Changes to a minibinder against a PepSY domain-containing protein

The site on this PepSY domain-containing protein from Betaproteobacteria posed a problem of mixed chemistry. It consisted mostly of strands, on which leucine, isoleucine and methionine lay among serine, threonine and histidine, with charged residues scattered through both strands and loops. A binder had to cover the greasy side chains while making up for the water it displaced from their polar neighbors.

Target sequence: MQLFPRRWAWATMLALIAIPLAQAASTARVALKEVNAAAQKWQPDAVLTHVSTLSAKADGKANSWLYNFYSVKARKSAIVTARDIRVEIEPDVRTTSVDPIGEFIDSDKALEAARKHGLKANDSIAMGLTLMGKATSQPRMLWSISVMGESILSWSIDSKDGSLLHKGEVKLK

Starting binder, 63 residues: MRKKFKSFKNKAIISMLIGFVAIEYLFQKGIDGDESTVDIDEVPDEIFDEVYDEFKDVIEEFQ

Modelled complex:
């Protein structure tokens, strides 16, 4: 098989950088420039319609983020993922969301707001940024933040100003 | 649709989806602010359908 010292040289060179890289989780906006670039290479008019993770930590960082984009021109969507900031795109998927997010507070600020209102979990925090209440007269773009326990605890955080919209306990029985 | 939510093996997927279901329900009831309790059995099936349809492809990517 391969006995090339190049694999050892790469590992050695990374060790010789003198700082062990934290295989760090990142907030939702860290990779956003690269995520937008991938989407806009697919379709120049692509707009961000959804951001989510299942694996946020208490600081609002996660190893994996999912981004949904919609192109009016193509009438199609794309899913972009950032895994340890590595960006990959799955183009031309079925469309399920079309509402542009616009400007939004980063996931660390959203998590900070939820913690201010009683979120205690340290990991496995689900976060999703999307338009909610579309069937009502006052839909809102928000971060939904959820934690599984004996019940599900949920916080809705306004995507622009970080205010609490809802705090809820969902009884499963 | 309600039964389909229970079939997911990843608890984080369940918590995310039920979180969205609860939020949509609270919006439709006009409830704002702190300290709402949602009995999941009282949530209309239509809301589960809406959340699933909205996030179907996202759910599949996380699985």
């Amino acid at each position: 098989m391969q006995l090339f010292p190049r694999r050892w040289a790469w590992a050695t060179m990374l060790a010789l950088i003198a700082i062990p890289l934290a295989q760090a989780a990142s907030t939702a906006r860290v990779a956003l420039k690269e995520v937008n670039a991938a989407a806009q290479k697919w379709q120049p008019d692509a707009v961000l319609t959804h951001v989510s993770t299942l694996s946020a930590k208490a600081d609002g960082k996660a190893n994996s983020w999912l981004y949904n984009f919609y192109s009016v021109k193509a009438r199609k969507s794309a899913i972009v993922t950032a895994r340890d900031i590595r960006v990959e795109i799955e183009p031309d998927v079925r469309t399920t969301s079309v509402d542009p997010i616009g400007e939004f507070i980063d996931s660390d600020k959203a998590l900070e707001a939820a913690r201010k209102h009683g979120l205690k979990a340290n990991d496995s925090i689900a976060m999703g940024l999307t338009l909610m209440g579309k069937a009502t007269s006052q839909p809102r773009m928000l971060w939904s933040i959820s934690v599984m326990g004996e019940s599900i605890l949920s916080w809705s955080i306004d995507s622009k100003d970080g205010s609490l919209l809802h705090k809820g306990e969902v009884k499963l029985k | 649709m309600r039964k389909k939510f229970k079939s997911f093996k990843n608890k984080a997927i369940i918590s995310m989806l039920i979180g969205f279901v609860a939020i949509e329900y609270l919006f439709q009831k006009g409830i704002d602010g702190d300290e709402s309790t949602v009995d999941i059995d009282e949530v209309p099936d239509e809301i589960f359908d809406e959340v699933y349809d909205e996030f179907k492809d996202v759910i599949e990517e996380f699985q």

All structures were computed rather than measured, so every effect on binding is a prediction.

In the starting model, the binder's second helix lay across the target's strands, its short strand paired with the target backbone from Lys167 to Lys171, and its third helix covered target His50 and Leu66. Each candidate was made from the incumbent, the best design up to that point, and its changes were carried forward only if it became the new incumbent.

Candidate 1. For the N10L+I31W+E54S variant, the predicted interface with the target was worse. In the third helix, Ser54 kept the backbone hydrogen bond to target Thr96 but lacked the salt bridge that Glu54 had made with target Lys134. In the binder's loops, Trp31 rested against target His166 without the backbone hydrogen bond of Ile31, and Leu10 lost a marginal contact with target Leu54. The missing polar links may explain the decline, though no change was isolated. The starting design stayed the incumbent.

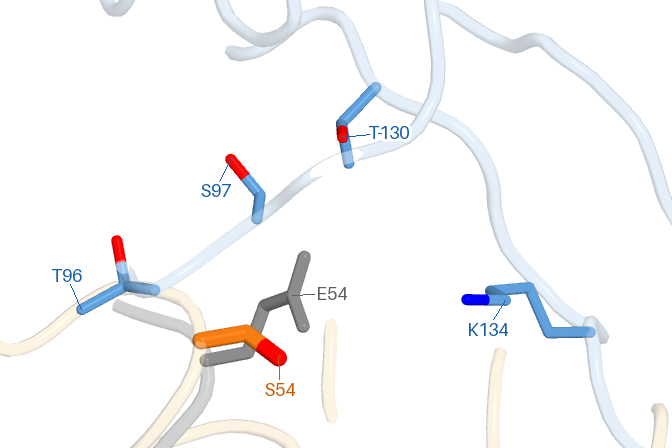
E54S beside target Thr96, Ser97 and Lys134, with the old side chain gray, the new one orange and the target's residues blue. These views use one predicted model apiece and draw its polar contacts as dashes; only those that persist from model to model count as bonds in the text.

Candidate 2. Predicted binding strength for I23R+D32R+E61D was far lower than for the incumbent, and the changes were dropped. Ile23, in the second helix, had nestled among target Met132, Leu142, Ser144 and Ser156. Arg23 formed hydrogen bonds to target Ser156 and His166, but brought a charge against the methionine and leucine. Loop residue Arg32 found no lasting partner, and Asp61 in the third helix kept the contacts of Glu61. The cost of stripping water from arginine in a partly hydrophobic site was a plausible cause, although it was not tested alone.

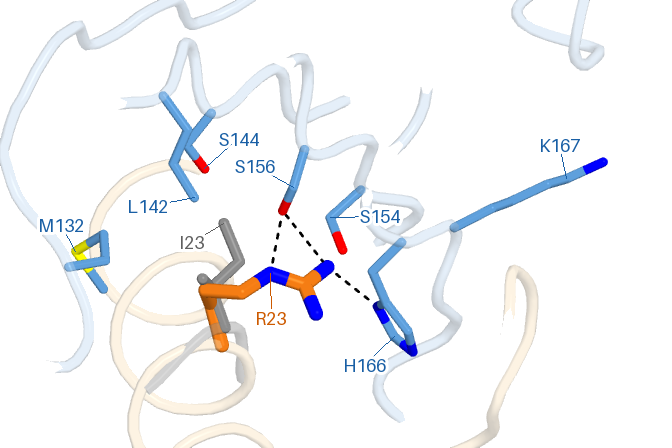
I23R among target Met132, Leu142, Ser156 and His166.

Candidate 3. The E24I variant, modelled in complex with the target, was seemingly a weaker binder and was set aside. Glu24, in the second helix, had hydrogen-bonded to the backbone of target Gly133. Isoleucine has no polar group for that role and leaned on target Met132 instead. Binder Ile23 and Phe27 both lost contact with that methionine, which suggested that the new hydrophobic contact came at the expense of existing ones.

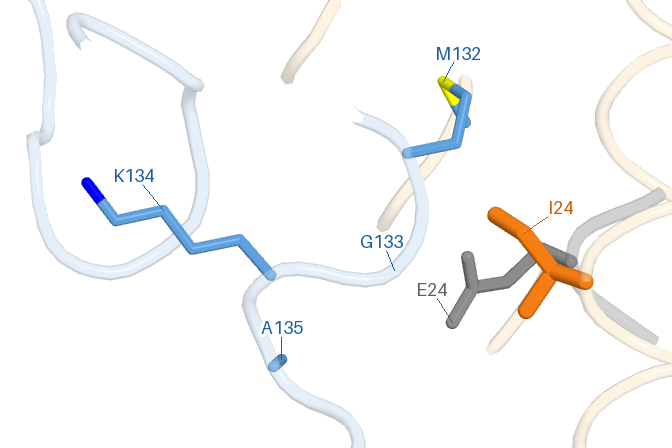
E24I beside target Met132, Gly133 and Lys134.

Candidate 4. Following E61H, the binder was predicted to bind about as strongly as before. Glu61, in the third helix, had touched target Leu66 and Ile79 while lying near the like charge of target Glu90. Histidine removed that pairing and touched target Leu66 and Thr81, while binder Phe62 lost contact with target Thr53. Any relief of repulsion was apparently small or offset, and Glu61 stayed.

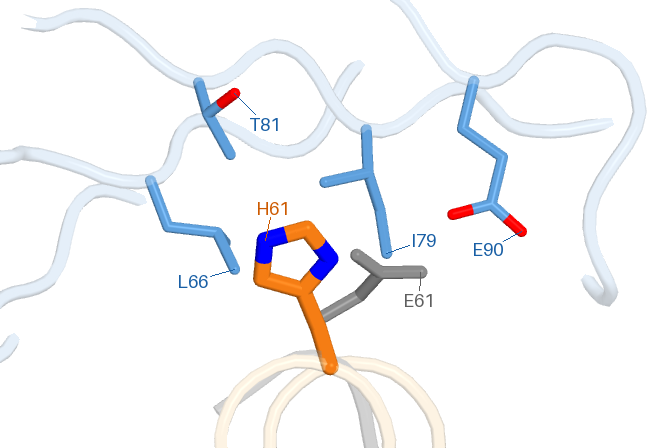
E61H with target Leu66, Ile79, Thr81 and Glu90.

Candidate 5. E24M+E35Q left the binder holding the target less tightly in the model. Met24, like isoleucine before it, exchanged the hydrogen bond to target Gly133 for contact with target Met132. In the loop before the binder's strand, Gln35 still touched target Lys167 but lost the salt bridge and backbone pairing of Glu35. Removing either carboxylate could have contributed, and neither change was kept.

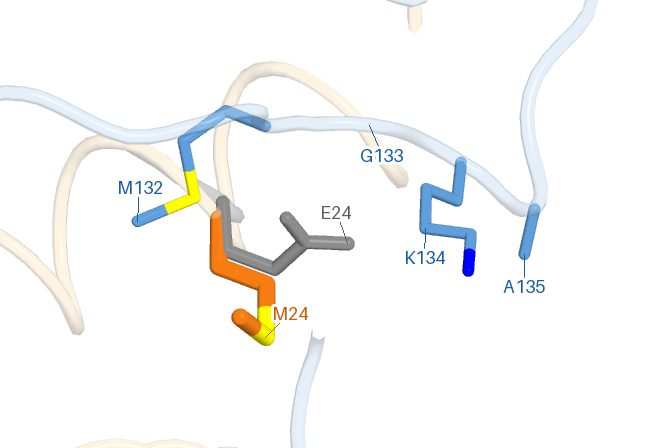
E24M near target Met132, Gly133 and Lys134.

Candidate 6. The binder was changed by K11P+G19S, and predicted binding was enhanced. Both positions lay in the second helix. Gly19 had only grazed target Ser144, Ser146 and Ser154, whereas Ser19 hydrogen-bonded to Ser146. Pro11 kept the lysine's contact with target Met148 and may have steadied the start of the helix, where proline is often comfortable. Binder Ser15 also gained a side-chain hydrogen bond to target Ser146, binder Phe20 reached target His50, and binder Ala22 reached target Val170. The credit could not be divided, and both changes entered the new incumbent.

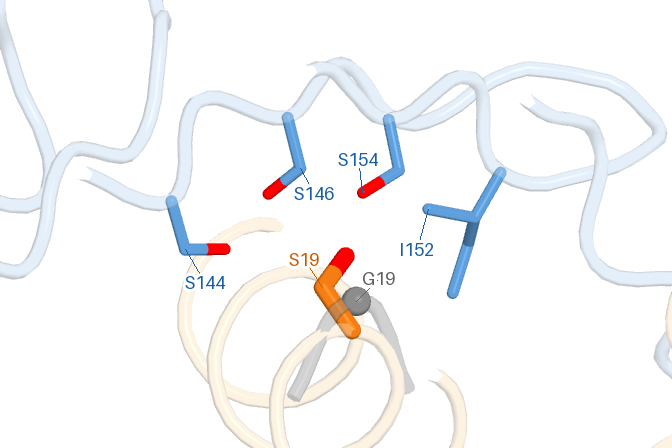
G19S with target Ser144, Ser146, Ile152 and Ser154.

Candidate 7. For E24L+E35Q+V58T, the modelled interface bound essentially no differently, so the incumbent stood. Leu24 traded the bond to target Gly133 for contact with target Met132, and Gln35 lost the salt bridge to target Lys167. In the third helix, Thr58 hydrogen-bonded to target Asn68, in place of valine's contacts with target His50 and Leu66. Binder Lys6 and Asp34 gained hydrogen bonds to the target backbone. Such gains may have offset the losses, but in any case a hydrophobic residue at binder position 24 did not always bring a net penalty.

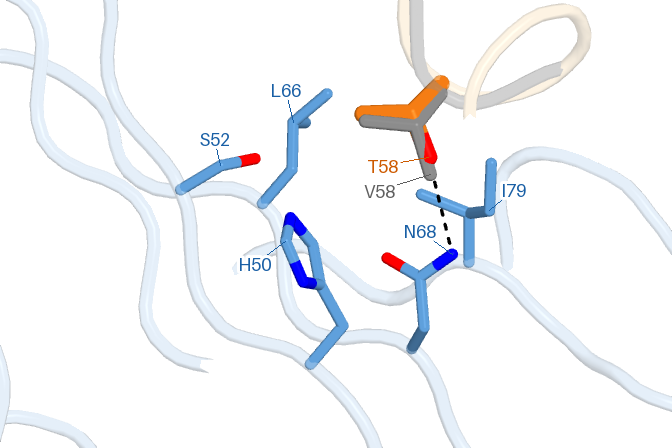
V58T among target His50, Leu66 and Asn68.

Candidate 8. Computed binding strength for F20Y was higher than for the incumbent. Phe20, in the second helix, had lain against target His50, Gly128, Thr130, Met132 and Ser144. Tyrosine preserved most of that ring contact and added a hydrogen bond to the histidine. Its hydroxyl probably accounted for the gain by satisfying a polar group at the edge of the ring's site. The gain came even though binder Ser19 lost its bond to target Ser146. This candidate became the incumbent.

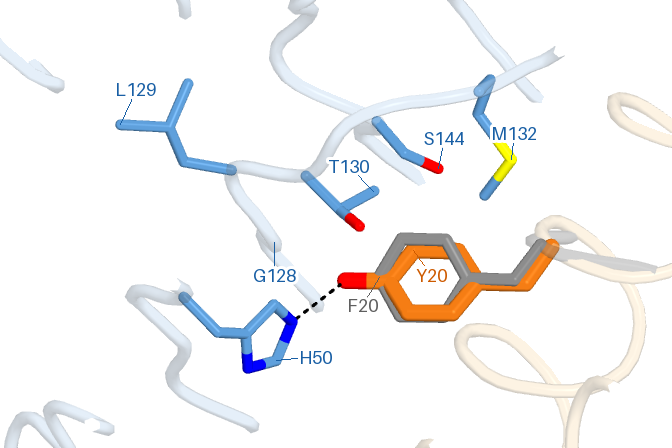
F20Y with target His50, Thr130, Met132 and Ser144.

Candidate 9. Modelled with the target, the I14L variant seemed no different as a binder. Either isomer at this second-helix position touched target Met148, so the position of the side chain's branch appeared to matter little. Farther away, binder Asp57 exchanged its salt bridge with target Arg94 for hydrogen bonds to target Asn68 and Thr96. Ile14 was retained.

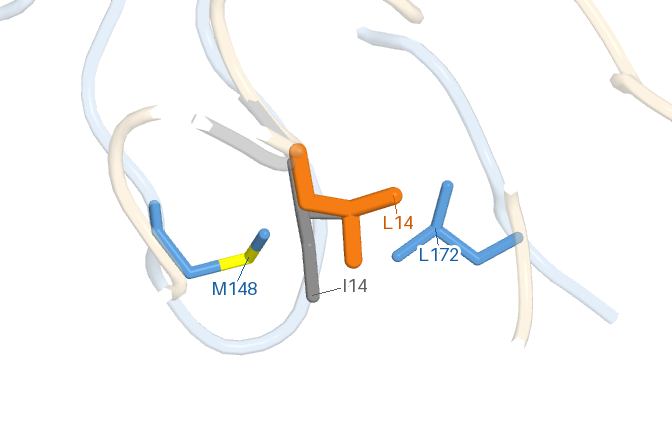
I14L beside target Met148 and Leu172.

Candidate 10. Following I18V, the binder was expected to hold the target about as firmly as before. Valine, although one carbon smaller, still reached target Ile152 and Val170 from the second helix. That hydrophobic patch seemed adequately covered by either residue, and the incumbent kept Ile18.

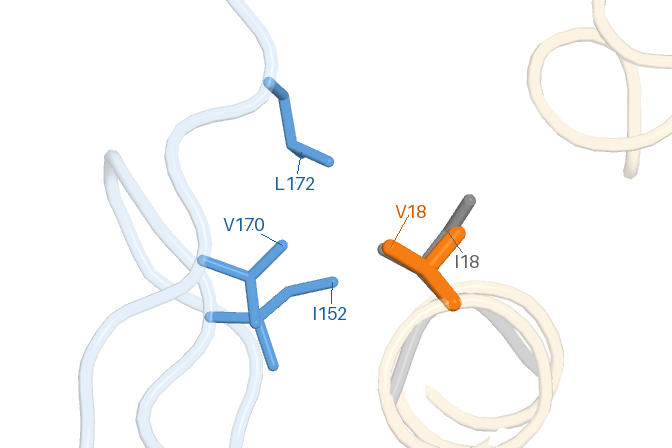
I18V with target Ile152, Val170 and Leu172.

Candidate 11. E35Q alone left predicted binding about as tight and was not adopted. In this incumbent, loop residue Glu35 touched target Lys167 without a salt bridge, and Gln35 paired with that lysine through the backbone. The charge looked dispensable here. This did not settle its role in candidate 5, where there had been a salt bridge to lose.

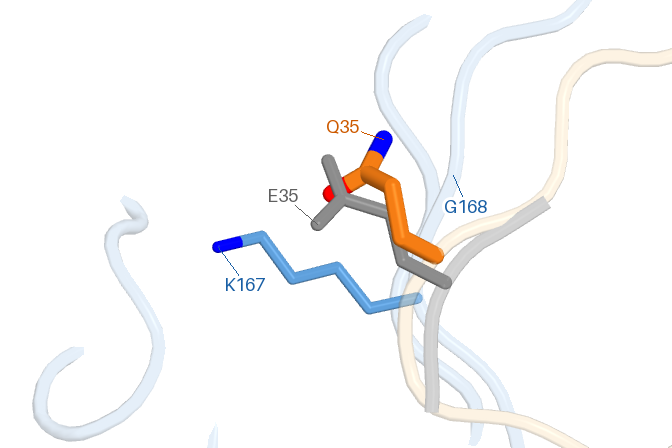
E35Q next to target Lys167 and Gly168.

Candidate 12. The binder was changed by K56Y, with no net effect on computed binding. Lys56, in the third helix, had placed a positive charge near target Arg94, and tyrosine replaced that pairing with direct contact against the arginine. Binder Asp57 lost its salt bridge to the same residue, but that bridge had also vanished without evident cost in the previous three candidates. The contacts gave no clear reason for the lack of gain, and Lys56 stayed.

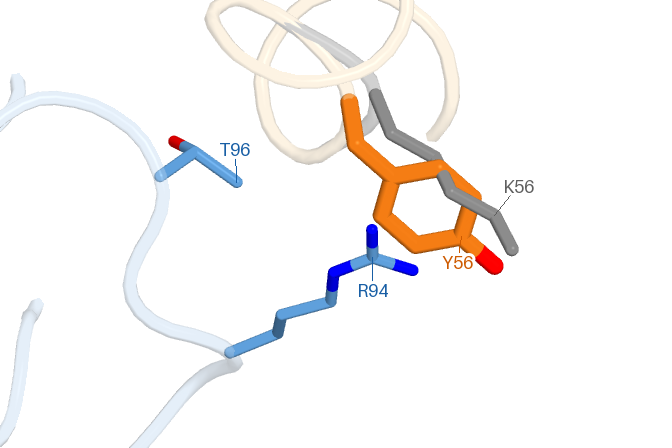
K56Y near target Arg94 and Thr96.

Candidate 13. For the I13L+S36T+F62Y variant, the interface was predicted to bind better. In the third helix, Tyr62 kept phenylalanine's contacts with target Ser52, Leu54 and Leu66 and added hydrogen bonds to the side chain and backbone of that serine. Thr36, a residue type well suited to strands, preserved the backbone pairing with target Lys167 and Glu169 and also bonded to the lysine's backbone through its side chain. Leu13, in the second helix, touched target Leu54 as isoleucine had. The added hydrogen bonds offered a likely explanation, though no single change could be credited. All three passed into the new incumbent.

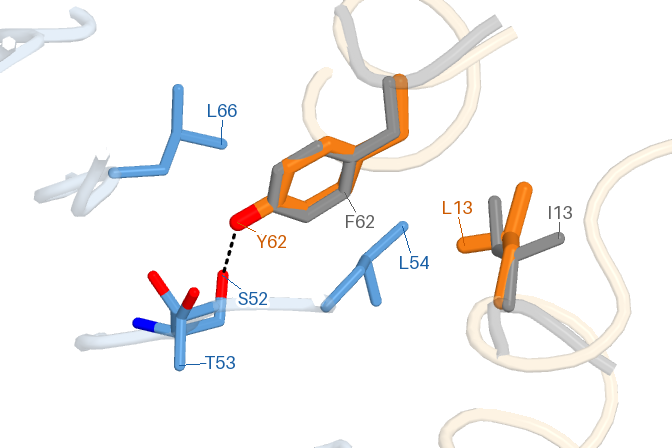
F62Y and I13L with target Ser52, Thr53, Leu54 and Leu66.

Candidate 14. Predicted binding strength for I40V seemed level with the incumbent. In the loop after the binder's strand, valine kept the backbone pairing with target Lys171 and the contact with target Leu172 but no longer reached target Val170. Binder Ile18 gained contact with target Leu172, which may have compensated for the smaller side chain. Ile40 remained.

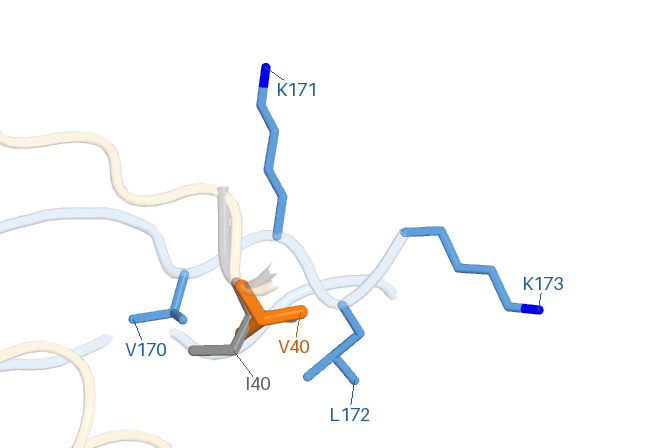
I40V beside target Val170, Lys171 and Leu172.

Candidate 15. The D34G variant, modelled in the complex, appeared neither stronger nor weaker and was not carried forward. Asp34 had rested against target Lys167, whereas glycine made backbone hydrogen bonds with target Leu165 and Lys167. Neighboring binder Gly33 lost its own bonds to those same residues, so the loop seemed merely to have shifted its pairing along by one position.

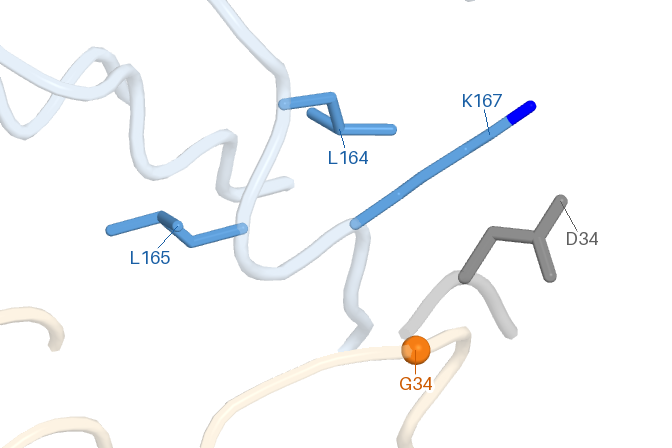
D34G with target Leu164, Leu165 and Lys167.

Candidate 16. Following D41K+D53H, modelled binding was about as strong as before. Loop residue Lys41 settled against target Lys173, which aspartate had only brushed. In the third helix, His53 lost the backbone hydrogen bond of Asp53 to target Thr96, and binder Glu54 lost its equivalent bond. These effects may have cancelled or may each have been small. The incumbent was unchanged.

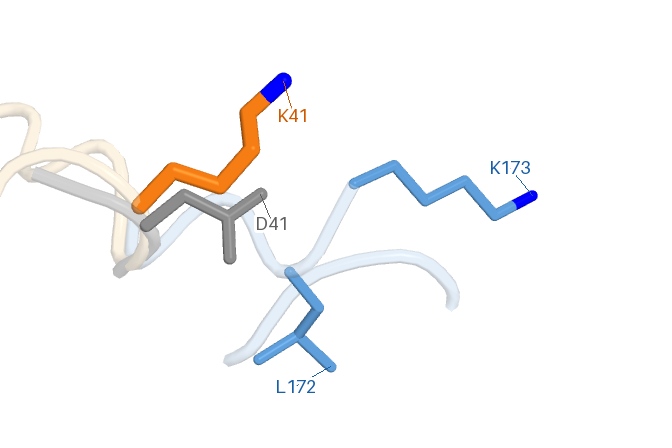
D41K near target Leu172 and Lys173.

Candidate 17. By prediction, A12P left the binder holding the target about as tightly. Proline touched target Leu54 as alanine had, and no other contact shifted. Its place in the first turn of the second helix probably explained why a residue that usually disrupts helices was tolerated. Ala12 was kept.

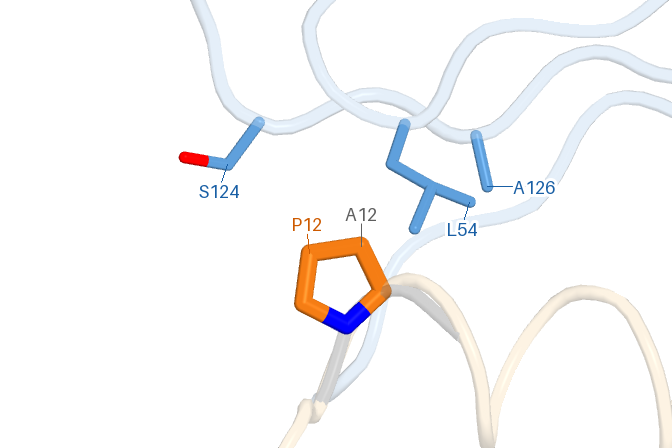
A12P with target Leu54, Ser124 and Ala126.

Candidate 18. The binder was changed by S15A, and no net effect on predicted binding followed. Alanine gave up the side-chain hydrogen bond from the second helix to target Ser146, but retained the backbone bond to it and the contacts with target Met148 and Ile152. The hydroxyl therefore seemed to add little. Ser15 stayed in the incumbent.

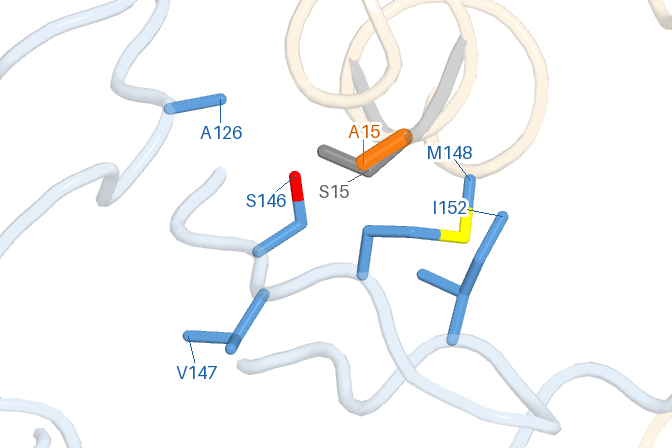
S15A among target Ser146, Met148 and Ile152.

The best design overall was candidate 13, which carried K11P+I13L+G19S+F20Y+S36T+F62Y. It was predicted to bind far better than the starting design, and its interface was modelled with confidence.

Final binder: MRKKFKSFKNPALISMLISYVAIEYLFQKGIDGDETTVDIDEVPDEIFDEVYDEFKDVIEEYQ

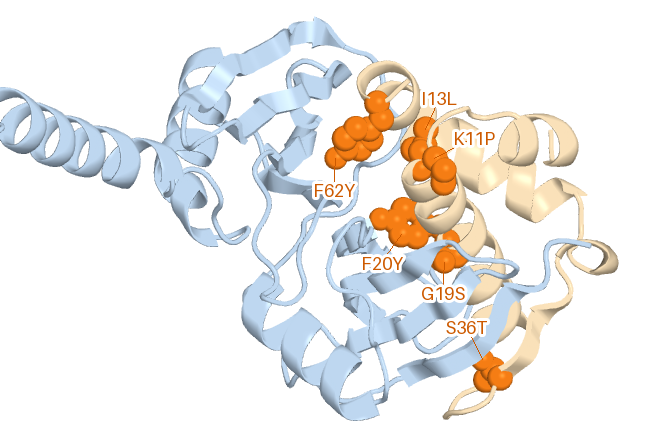
The whole final complex, with the target pale blue, the binder pale orange and the side chains that differ from the start as orange spheres.

The predictions favored a binder that kept its hydrophobic cover and added hydroxyl groups where target polar groups lay within reach. The clearest case was binder Tyr20, with its ring against target Thr130 and Met132 and its hydroxyl bonded to target His50. Binder Tyr62 followed the same pattern at target Ser52, though its gain was shared with Leu13 and Thr36. Binder Pro11 and Ser19 were tested only as a pair, and the serine's hydrogen bond did not persist in the final model.

The rest of the modelled interface relied on nonpolar side chains along the binder's second helix, notably at positions 13, 14, 16, 18, 23 and 27, on Phe55 and Val58 in its third helix, and on backbone pairing from binder Gly33 to Ile40 with target Leu165 to Lys171. Similar aliphatic residues served about equally at binder positions 14, 18 and 40, and removing like-charge pairings at positions 56 and 61 brought no predicted gain.

The predictions favored keeping binder Ile23 and Glu54, with the caveat that both were replaced only alongside other changes. They also favored keeping Glu24, since no candidate with a hydrophobic residue there improved. The changes to avoid appeared to be placing a charge against target Met132 and Leu142, and giving up an established polar link merely to gain a nonpolar contact.